Designing a nanobody against NIF3

The target is NGG1p interacting factor NIF3 from Parabasalia, possibly a single domain of it.

Target sequence: MGEAYCFVTYVPVPQIEQVKEALCAAGAGRIGNYDCCMWQTLGTGQFRPLEGSNPFIGKQNIVEHVEEIKLEMVVTRDKIQDVVAALKKSHPYETPAYQYWLCHIK

Starting nanobody, numbered sequentially along the chain: EVQLVESGGGQVETGGSLRLSCQASGSTSRINVRAWFRQRPGKEREFVATIKLSDGSTTYGSSVKGRFTISRDNAKSTVYLQMNSLKPEDTAVYYCYAFSPGYESWGQGTQVTVSS

Here is the predicted structure of the unmutated complex.
């Protein structure tokens, strides 16, 4: 109780369960005597490939839209590096988007 | 434009083993992830195993971890699923899968039946 990280990442729909399992195993979402505490929201991500990219779908300078899950959870300071490593291993992207910031929890 | 063809399905007794293969053709050089999913009778499709082609990292579903192994042969654009210690609940249609950002492709599926 006190301070922990709020952690957010974005996962393509078919891979959401494998990513959640990996993050939970690394300690994400532990709150007292509950674990795997996570929130997800279905949404639409977008990107525009620029020069030097090698996208499978889409063309340079055209915005593409993809269906993704926004996944949110709390991560204690002592687990943050393990959680980031687990994300990078399980996420289908080579450089997955994620953010975390310090917050107060009860 | 990636075509996936599974093979190696069939019937096997409880405790037995099978090896599934999935050969990819077409524009395969940009694929990031290859995987196996399955659909058990009356259930939704679920992930079984994944492999990232960049570094060989693997992830397994909890019900198959320790019994199934995903592997690859990049020269043949082929991914394998070695299934050991098979149980009746492993009976399903197994689909291979390929993914890159903004793209996915599924195979037609191969039936695996585990008899008691």
């Amino acid at each position: 109780m006190g301070e922990a990280y709020c952690f957010v990442t974005y996962v393509p729909v078919p891979q959401i369960e494998q990513v959640k399992e990996a993050l939970c195993a690394a300690g994400a979402g532990r709150i007292g005597n509950y674990d795997c505490c996570m929130w997800q929201t279905l949404g639409t991500g977008q990107f525009r490939p620029l020069e030097g990219s090698n996208p499978f779908i889409g063309k340079q300078n055209i915005v593409e839209h993809v269906e993704e899950i926004k996944l949110e959870m709390v991560v204690t300071r002592d687990k943050i590096q393990d959680v980031v490593a687990a994300l990078k291993k399980s996420h289908p992207y080579e450089t997955p988007a994620y953010q975390y910031w310090l917050c107060h929890i009860k | 434009e990636v075509q996936l063809v599974e093979s190696g399905g069939g019937q096997v007794e409880t405790g037995g083993s099978l090896r599934l293969s999935c050969q990819a053709s077409g524009s395969t050089s940009r694929i990031n992830v290859r995987a196996w999913f399955r659909q058990r009778p009356g259930k939704e499709r679920e992930f079984v195993a994944t492999i990232k082609l960049s570094d060989g990292s693997t992830t397994y579903g909890s019900s198959v971890k320790g019994r199934f192994t995903i592997s690859r042969d990049n020269a043949k654009s082929t991914v394998y699923l070695q299934m050991n210690s098979l149980k009746p609940e492993d009976t399903a249609v197994y689909y291979c899968y390929a993914f890159s950002p903004g793209y996915e492709s599924w195979g037609q599926g191969t039936q695996v039946t585990v008899s008691s």

All structures and binding outcomes here are computed rather than measured.

What happens with S27→D and F99→K? The binder's S27, in CDR1, rests against the target's F56, while its F99, in CDR3, touches target residues P12, Q15, P92 and Y93. Prediction: binding weakens. No reliable pose emerges. Both changes put charge against largely nonpolar surfaces, which may be the cost.

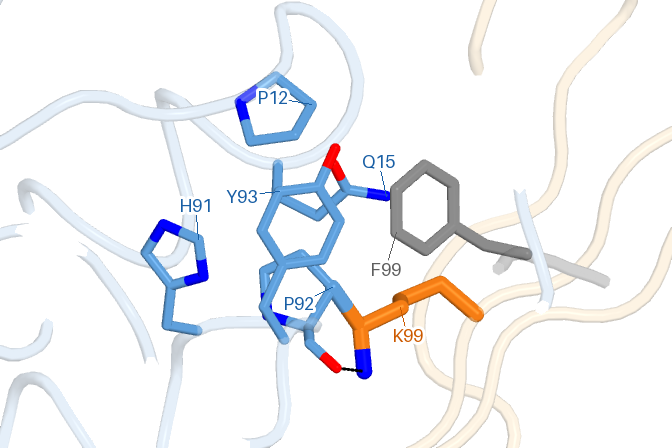
F99→K near target P12, Q15, P92 and Y93, with the old side chain gray, the new one orange and target residues blue. Throughout, dashed lines are the polar contacts of just the one model drawn; some don't hold up in repeat predictions, and the text doesn't count them.

How about T50→N with K52→D, both in CDR2? T50 lies against target Q18, and K52 hydrogen-bonds to the target backbone at K88, H91 and Y93. Prediction: the pair weakens binding. The placement is uncertain, but a short, negative aspartate probably cannot replace a lysine that donates bonds to backbone oxygens.

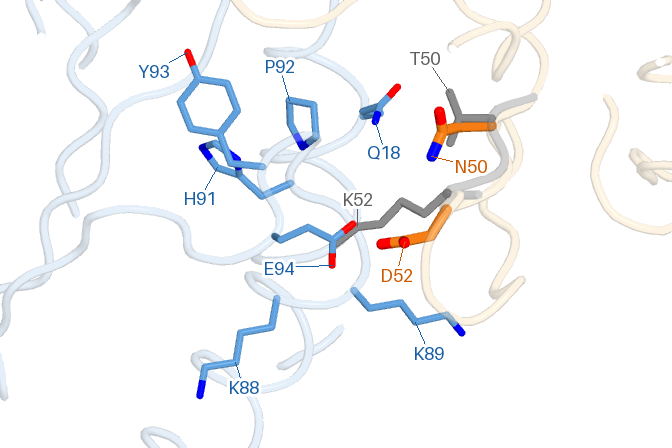
T50→N and K52→D, overlaid on the earlier pose, near target Q18, K88, H91 and Y93.

What do N32→Y and K52→Y do? N32, in CDR1, only grazes target P92 and E94, while K52 holds the target backbone. Prediction: weaker binding. There is no dependable pose, though a tyrosine ring seems a poor substitute for lysine's slender, charged tip.

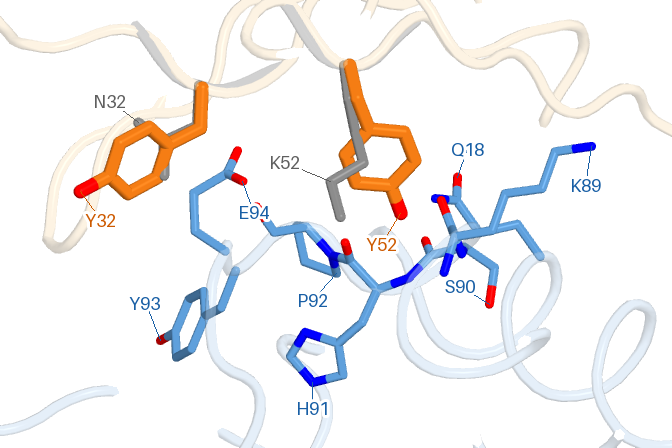
N32→Y and K52→Y, overlaid on the earlier pose, near target H91, P92, Y93 and E94.

Does V33→S with E104→M make a difference? V33, in CDR1, sits on target P92, and E104, in CDR3, just brushes target P14. Prediction: binding stays about the same. The starting design remains the best so far, and the variant's pose is too uncertain to explain the result.

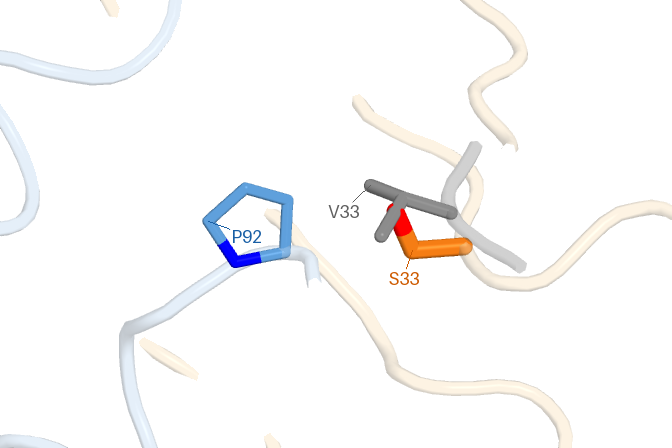
V33→S beside target P92.

What about V33→I with S54→G? Besides V33 on target P92, this affects CDR2's S54, which hydrogen-bonds to target E94. Prediction: these changes weaken binding. With no trustworthy pose, either glycine's missing hydroxyl or crowding by the larger isoleucine could be responsible.

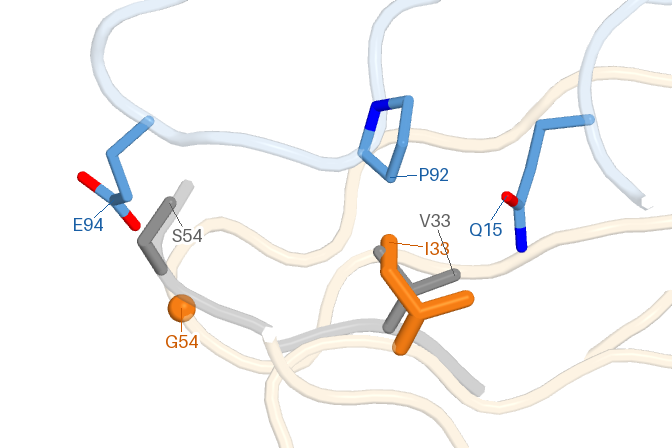
V33→I and S54→G near target Q15, P92 and E94.

How does CDR3 take S100→D and Y103→F? Both original residues touch target F56, and Y103 also meets target I57. Prediction: binding is weakened. The model settles on no clear pose. A charge beside the target's aromatic ring may be unwelcome, though the lost tyrosine hydroxyl could also matter.

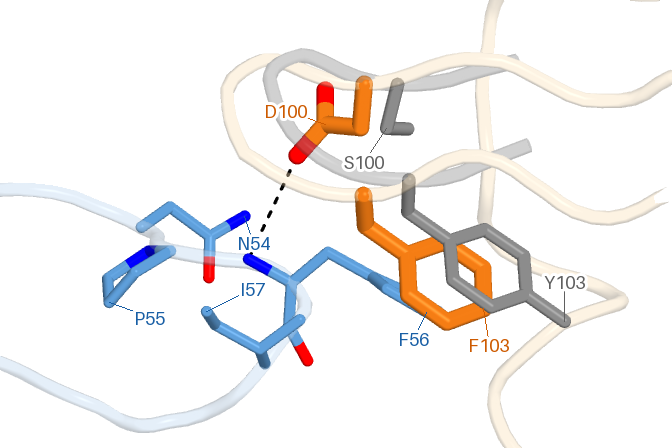
S100→D and Y103→F near target F56 and I57.

What follows from R30→W and S100→M? R30, in CDR1, lies against target N54 and F56 and hydrogen-bonds to the backbone of target P55, while S100 also touches F56. Prediction: binding weakens. The pose is unresolved, but the bulkier pair may fit this loop poorly and forfeit arginine's hydrogen bond.

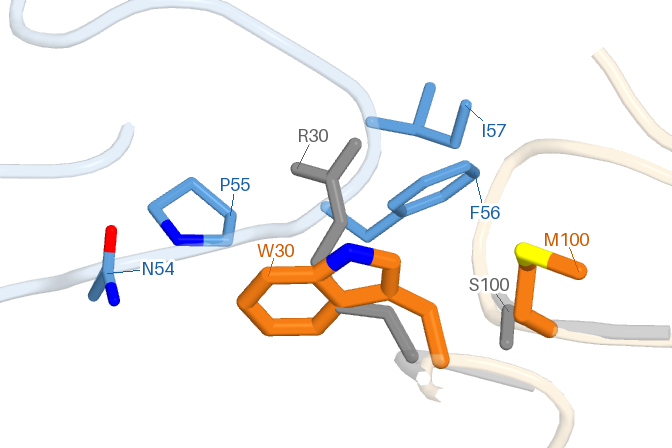
R30→W and S100→M near target N54, P55 and F56.

And R30→S with K52→R? Both original residues bond to the target backbone, R30 at P55 and K52 at K88, H91 and Y93. Prediction: little change in binding, so the starting design stays. Arginine keeps the positive charge, but without a reliable pose it is unclear whether the bonds survive.

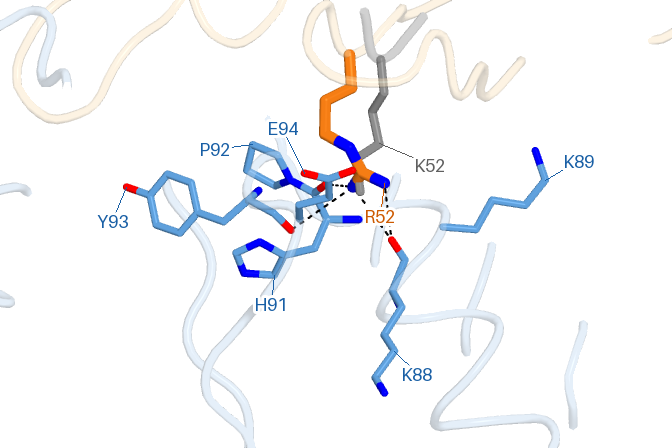
K52→R near target K88, H91 and Y93.

What do D55→T and T59→Y bring to CDR2? D55 has no steady contact with the target, and T59 only skims target Q18 and S90. Prediction: the pair strengthens binding and becomes the best design so far. The binder's Y59 lies against target Q18, A22 and S90 and hydrogen-bonds to A22's backbone, while its T50 gains a bond to Q18. The ring's reach may help. So may removing a negative charge near target E94, which T55 now grazes.

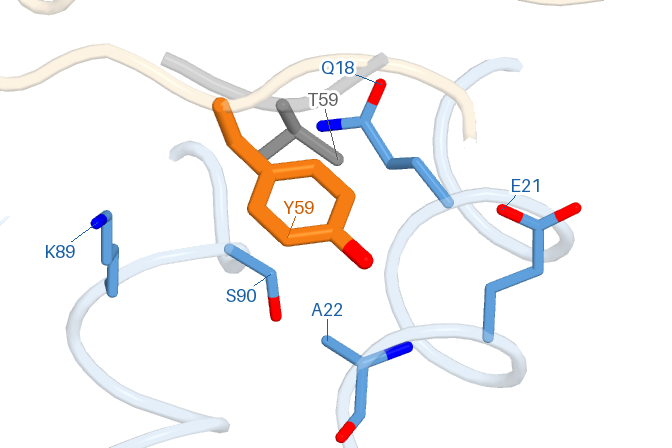
T59→Y near target Q18, A22 and S90.

On this new base, what about T50→S and F99→D? T50 hydrogen-bonds to target Q18, and F99 covers target P12, P92 and Y93. Prediction: binding weakens sharply. No clear pose is found. As with the earlier lysine, a charge at binder position 99 probably suits this nonpolar patch badly, though neither was tried alone.

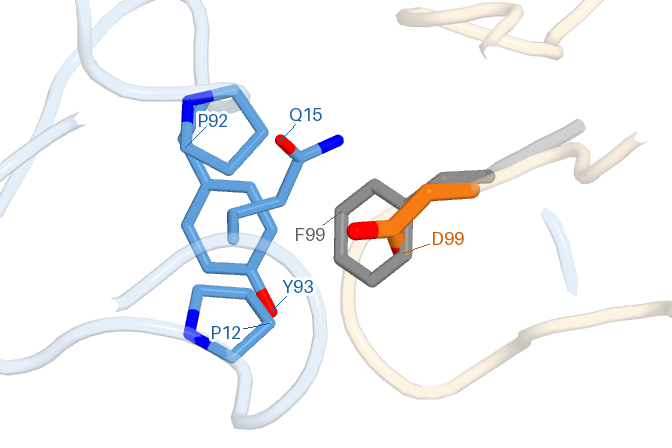
F99→D near target P12, Q15, P92 and Y93.

What happens with V33→S and Y59→T? V33 touches target P92, while Y59 meets target Q18, A22 and S90 and bonds to A22's backbone. Prediction: this weakens binding. Both side chains shrink, plausibly giving up contact, but the uncertain pose leaves their shares unknown.

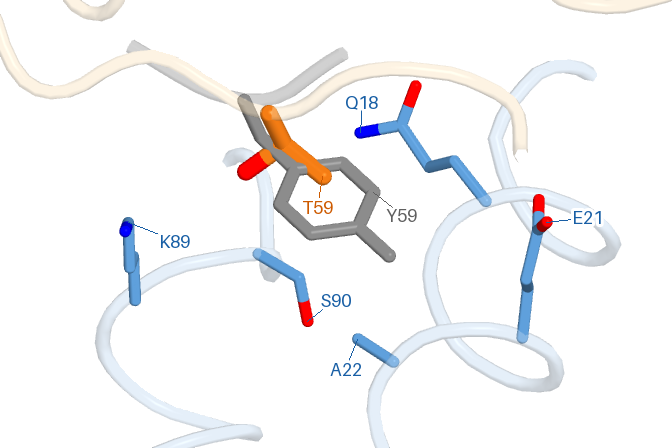
Y59→T near target Q18, A22 and S90.

How do R30→S and K52→R fare on the current design? R30 still holds the target's N54 to F56 stretch, and K52 now leans on target P92 alongside its backbone bonds. Prediction: much weaker binding, again with no dependable pose. The same pair was roughly neutral earlier, so perhaps the improved design has more to lose when these anchors change.

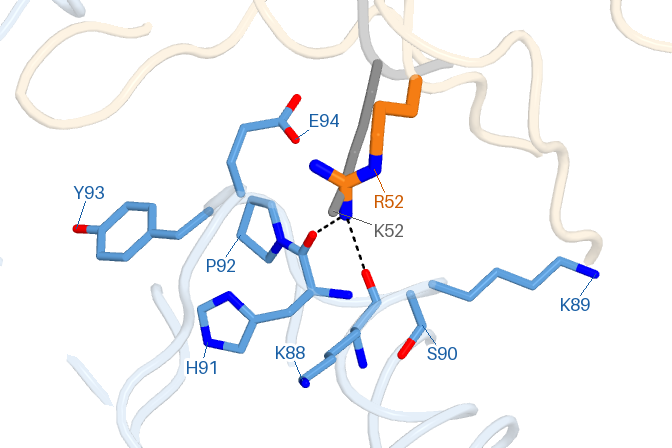
K52→R near target K88, H91, P92 and Y93.

What about I31→L with S54→R? I31, in CDR1, rests on target F56, and S54 hydrogen-bonds to target E94. Prediction: binding strengthens, and both changes carry forward. L31 keeps the F56 contact, while R54 forms a salt bridge with E94. The binder's S62 gains a hydrogen bond to target E21, and its T50 loses the one to Q18. Charge pairing is a likely contributor, though it is not isolated.

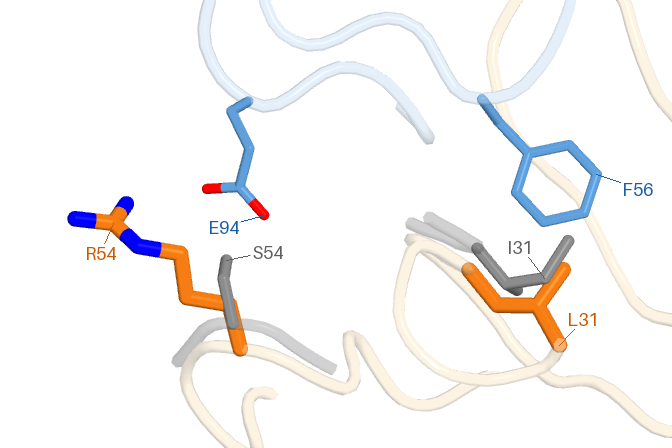
I31→L and S54→R near target F56 and E94.

What comes of T50→K and G102→P? T50 now only brushes target Q18, and G102, in CDR3, grazes target I57 and V66. Prediction: binding weakens. K50 bonds to target Q15, Q18 and the backbone of S90, and P102 touches target E64. However, the binder's V2 leaves target F56 and its R30 leaves target N54. The new contacts may come at the price of a poorer fit along that loop.

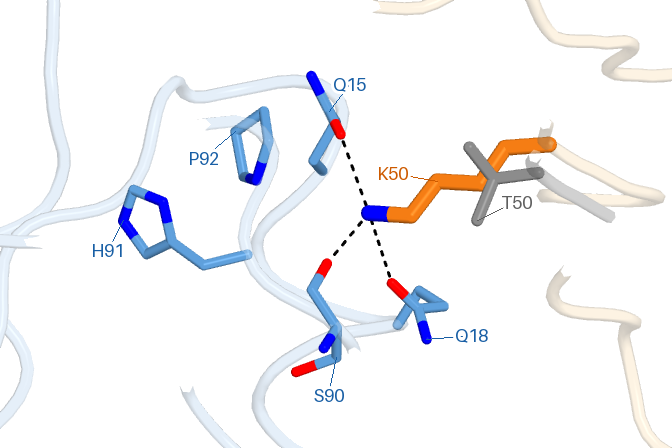
T50→K near target Q15, Q18 and S90.

Does Y59→T with S100→A matter? Y59 touches target A22 and S90 and bonds to A22's backbone, while S100 sits on target F56. Prediction: binding is about unchanged, and neither change is kept. T59 makes only glancing contact, and A100 stays on F56. The binder's S62 loses its bonds to target E21, while its N32 gains one to the backbone of target P92. Gains may offset losses, or Y59 may be dispensable here.

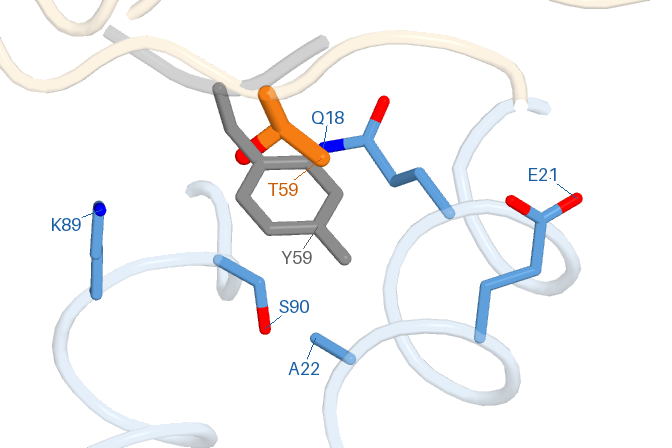
Y59→T near target Q18, A22 and S90.

What does Y97→F do alone? Y97, at the base of CDR3, lies against target P14. Prediction: it strengthens binding greatly, giving a new best design so far. F97 stays on P14, and the binder's F99 picks up target Q15. Its F37 and W106 leave P14, and its Y103 leaves target I57. These contacts do not explain so large a gain. Possibly the ring suits the proline, while the hydroxyl, no longer bonded to Q15 as it was initially, was costly to bury.

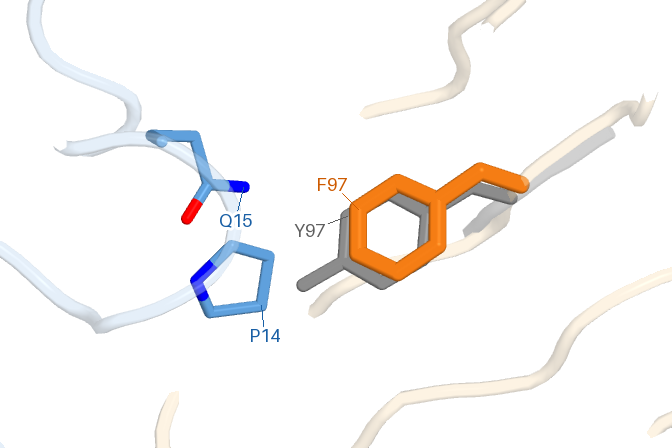
Y97→F near target P14 and Q15.

What about F97→G with S100→D? F97 rests on target P14, and S100 on target F56. Prediction: the pair weakens binding. G97 makes no steady contact, while D100 touches F56 and bonds to its backbone. The binder's F99 trades target P12 for P14 and its N32 bonds to target E94, but its K52 loses the Y93 bond and its R30 slips off target N54. Removing the ring probably unsettles the packing, although aspartate at 100 has now featured in two setbacks.

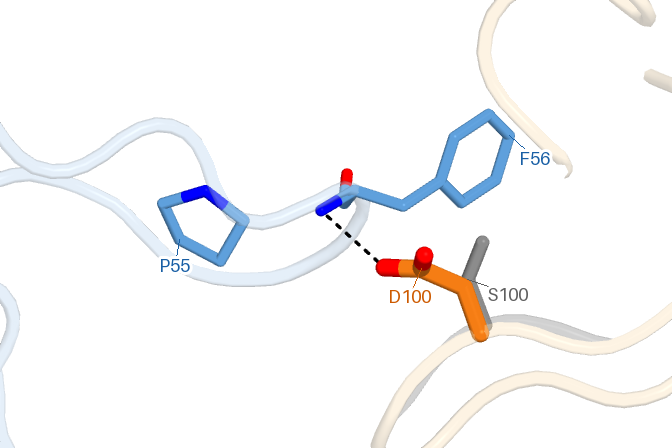
S100→D near target P55 and F56.

The best design overall carries I31→L, S54→R, D55→T, T59→Y and Y97→F. It is predicted to bind much more strongly than the start, with moderate confidence in the modelled interface.

Final sequence: EVQLVESGGGQVETGGSLRLSCQASGSTSRLNVRAWFRQRPGKEREFVATIKLRTGSTYYGSSVKGRFTISRDNAKSTVYLQMNSLKPEDTAVYYCFAFSPGYESWGQGTQVTVSS

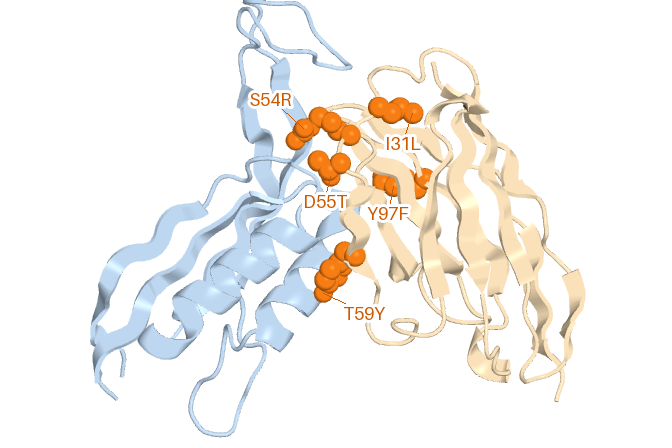
The final complex, with the target pale blue, the binder pale orange and side chains that differ from the start as orange spheres.

The predictions favor a binder with aromatic rings on the target's prolines: F97 against P14, the only change tested alone, and F99 across P12, P92 and Y93, with V33 also on P92. They favor lysine at binder position 52 for the target backbone at K88, H91 and Y93, and arginine at 54 opposite target E94. Target F56 is covered by the binder's V2, R30, L31, S100 and Y103, with R30 also bonding to the neighboring N54 and P55. Tyrosine at binder position 59 reaches target A22 and S90, though it seems less essential.

On the evidence of paired changes, the predictions argue against charge at binder position 99, aspartate at 100, glycine at 97, and replacing R30 or K52. They also give little reason to chase extra hydrogen bonds when the existing packing suffers for it.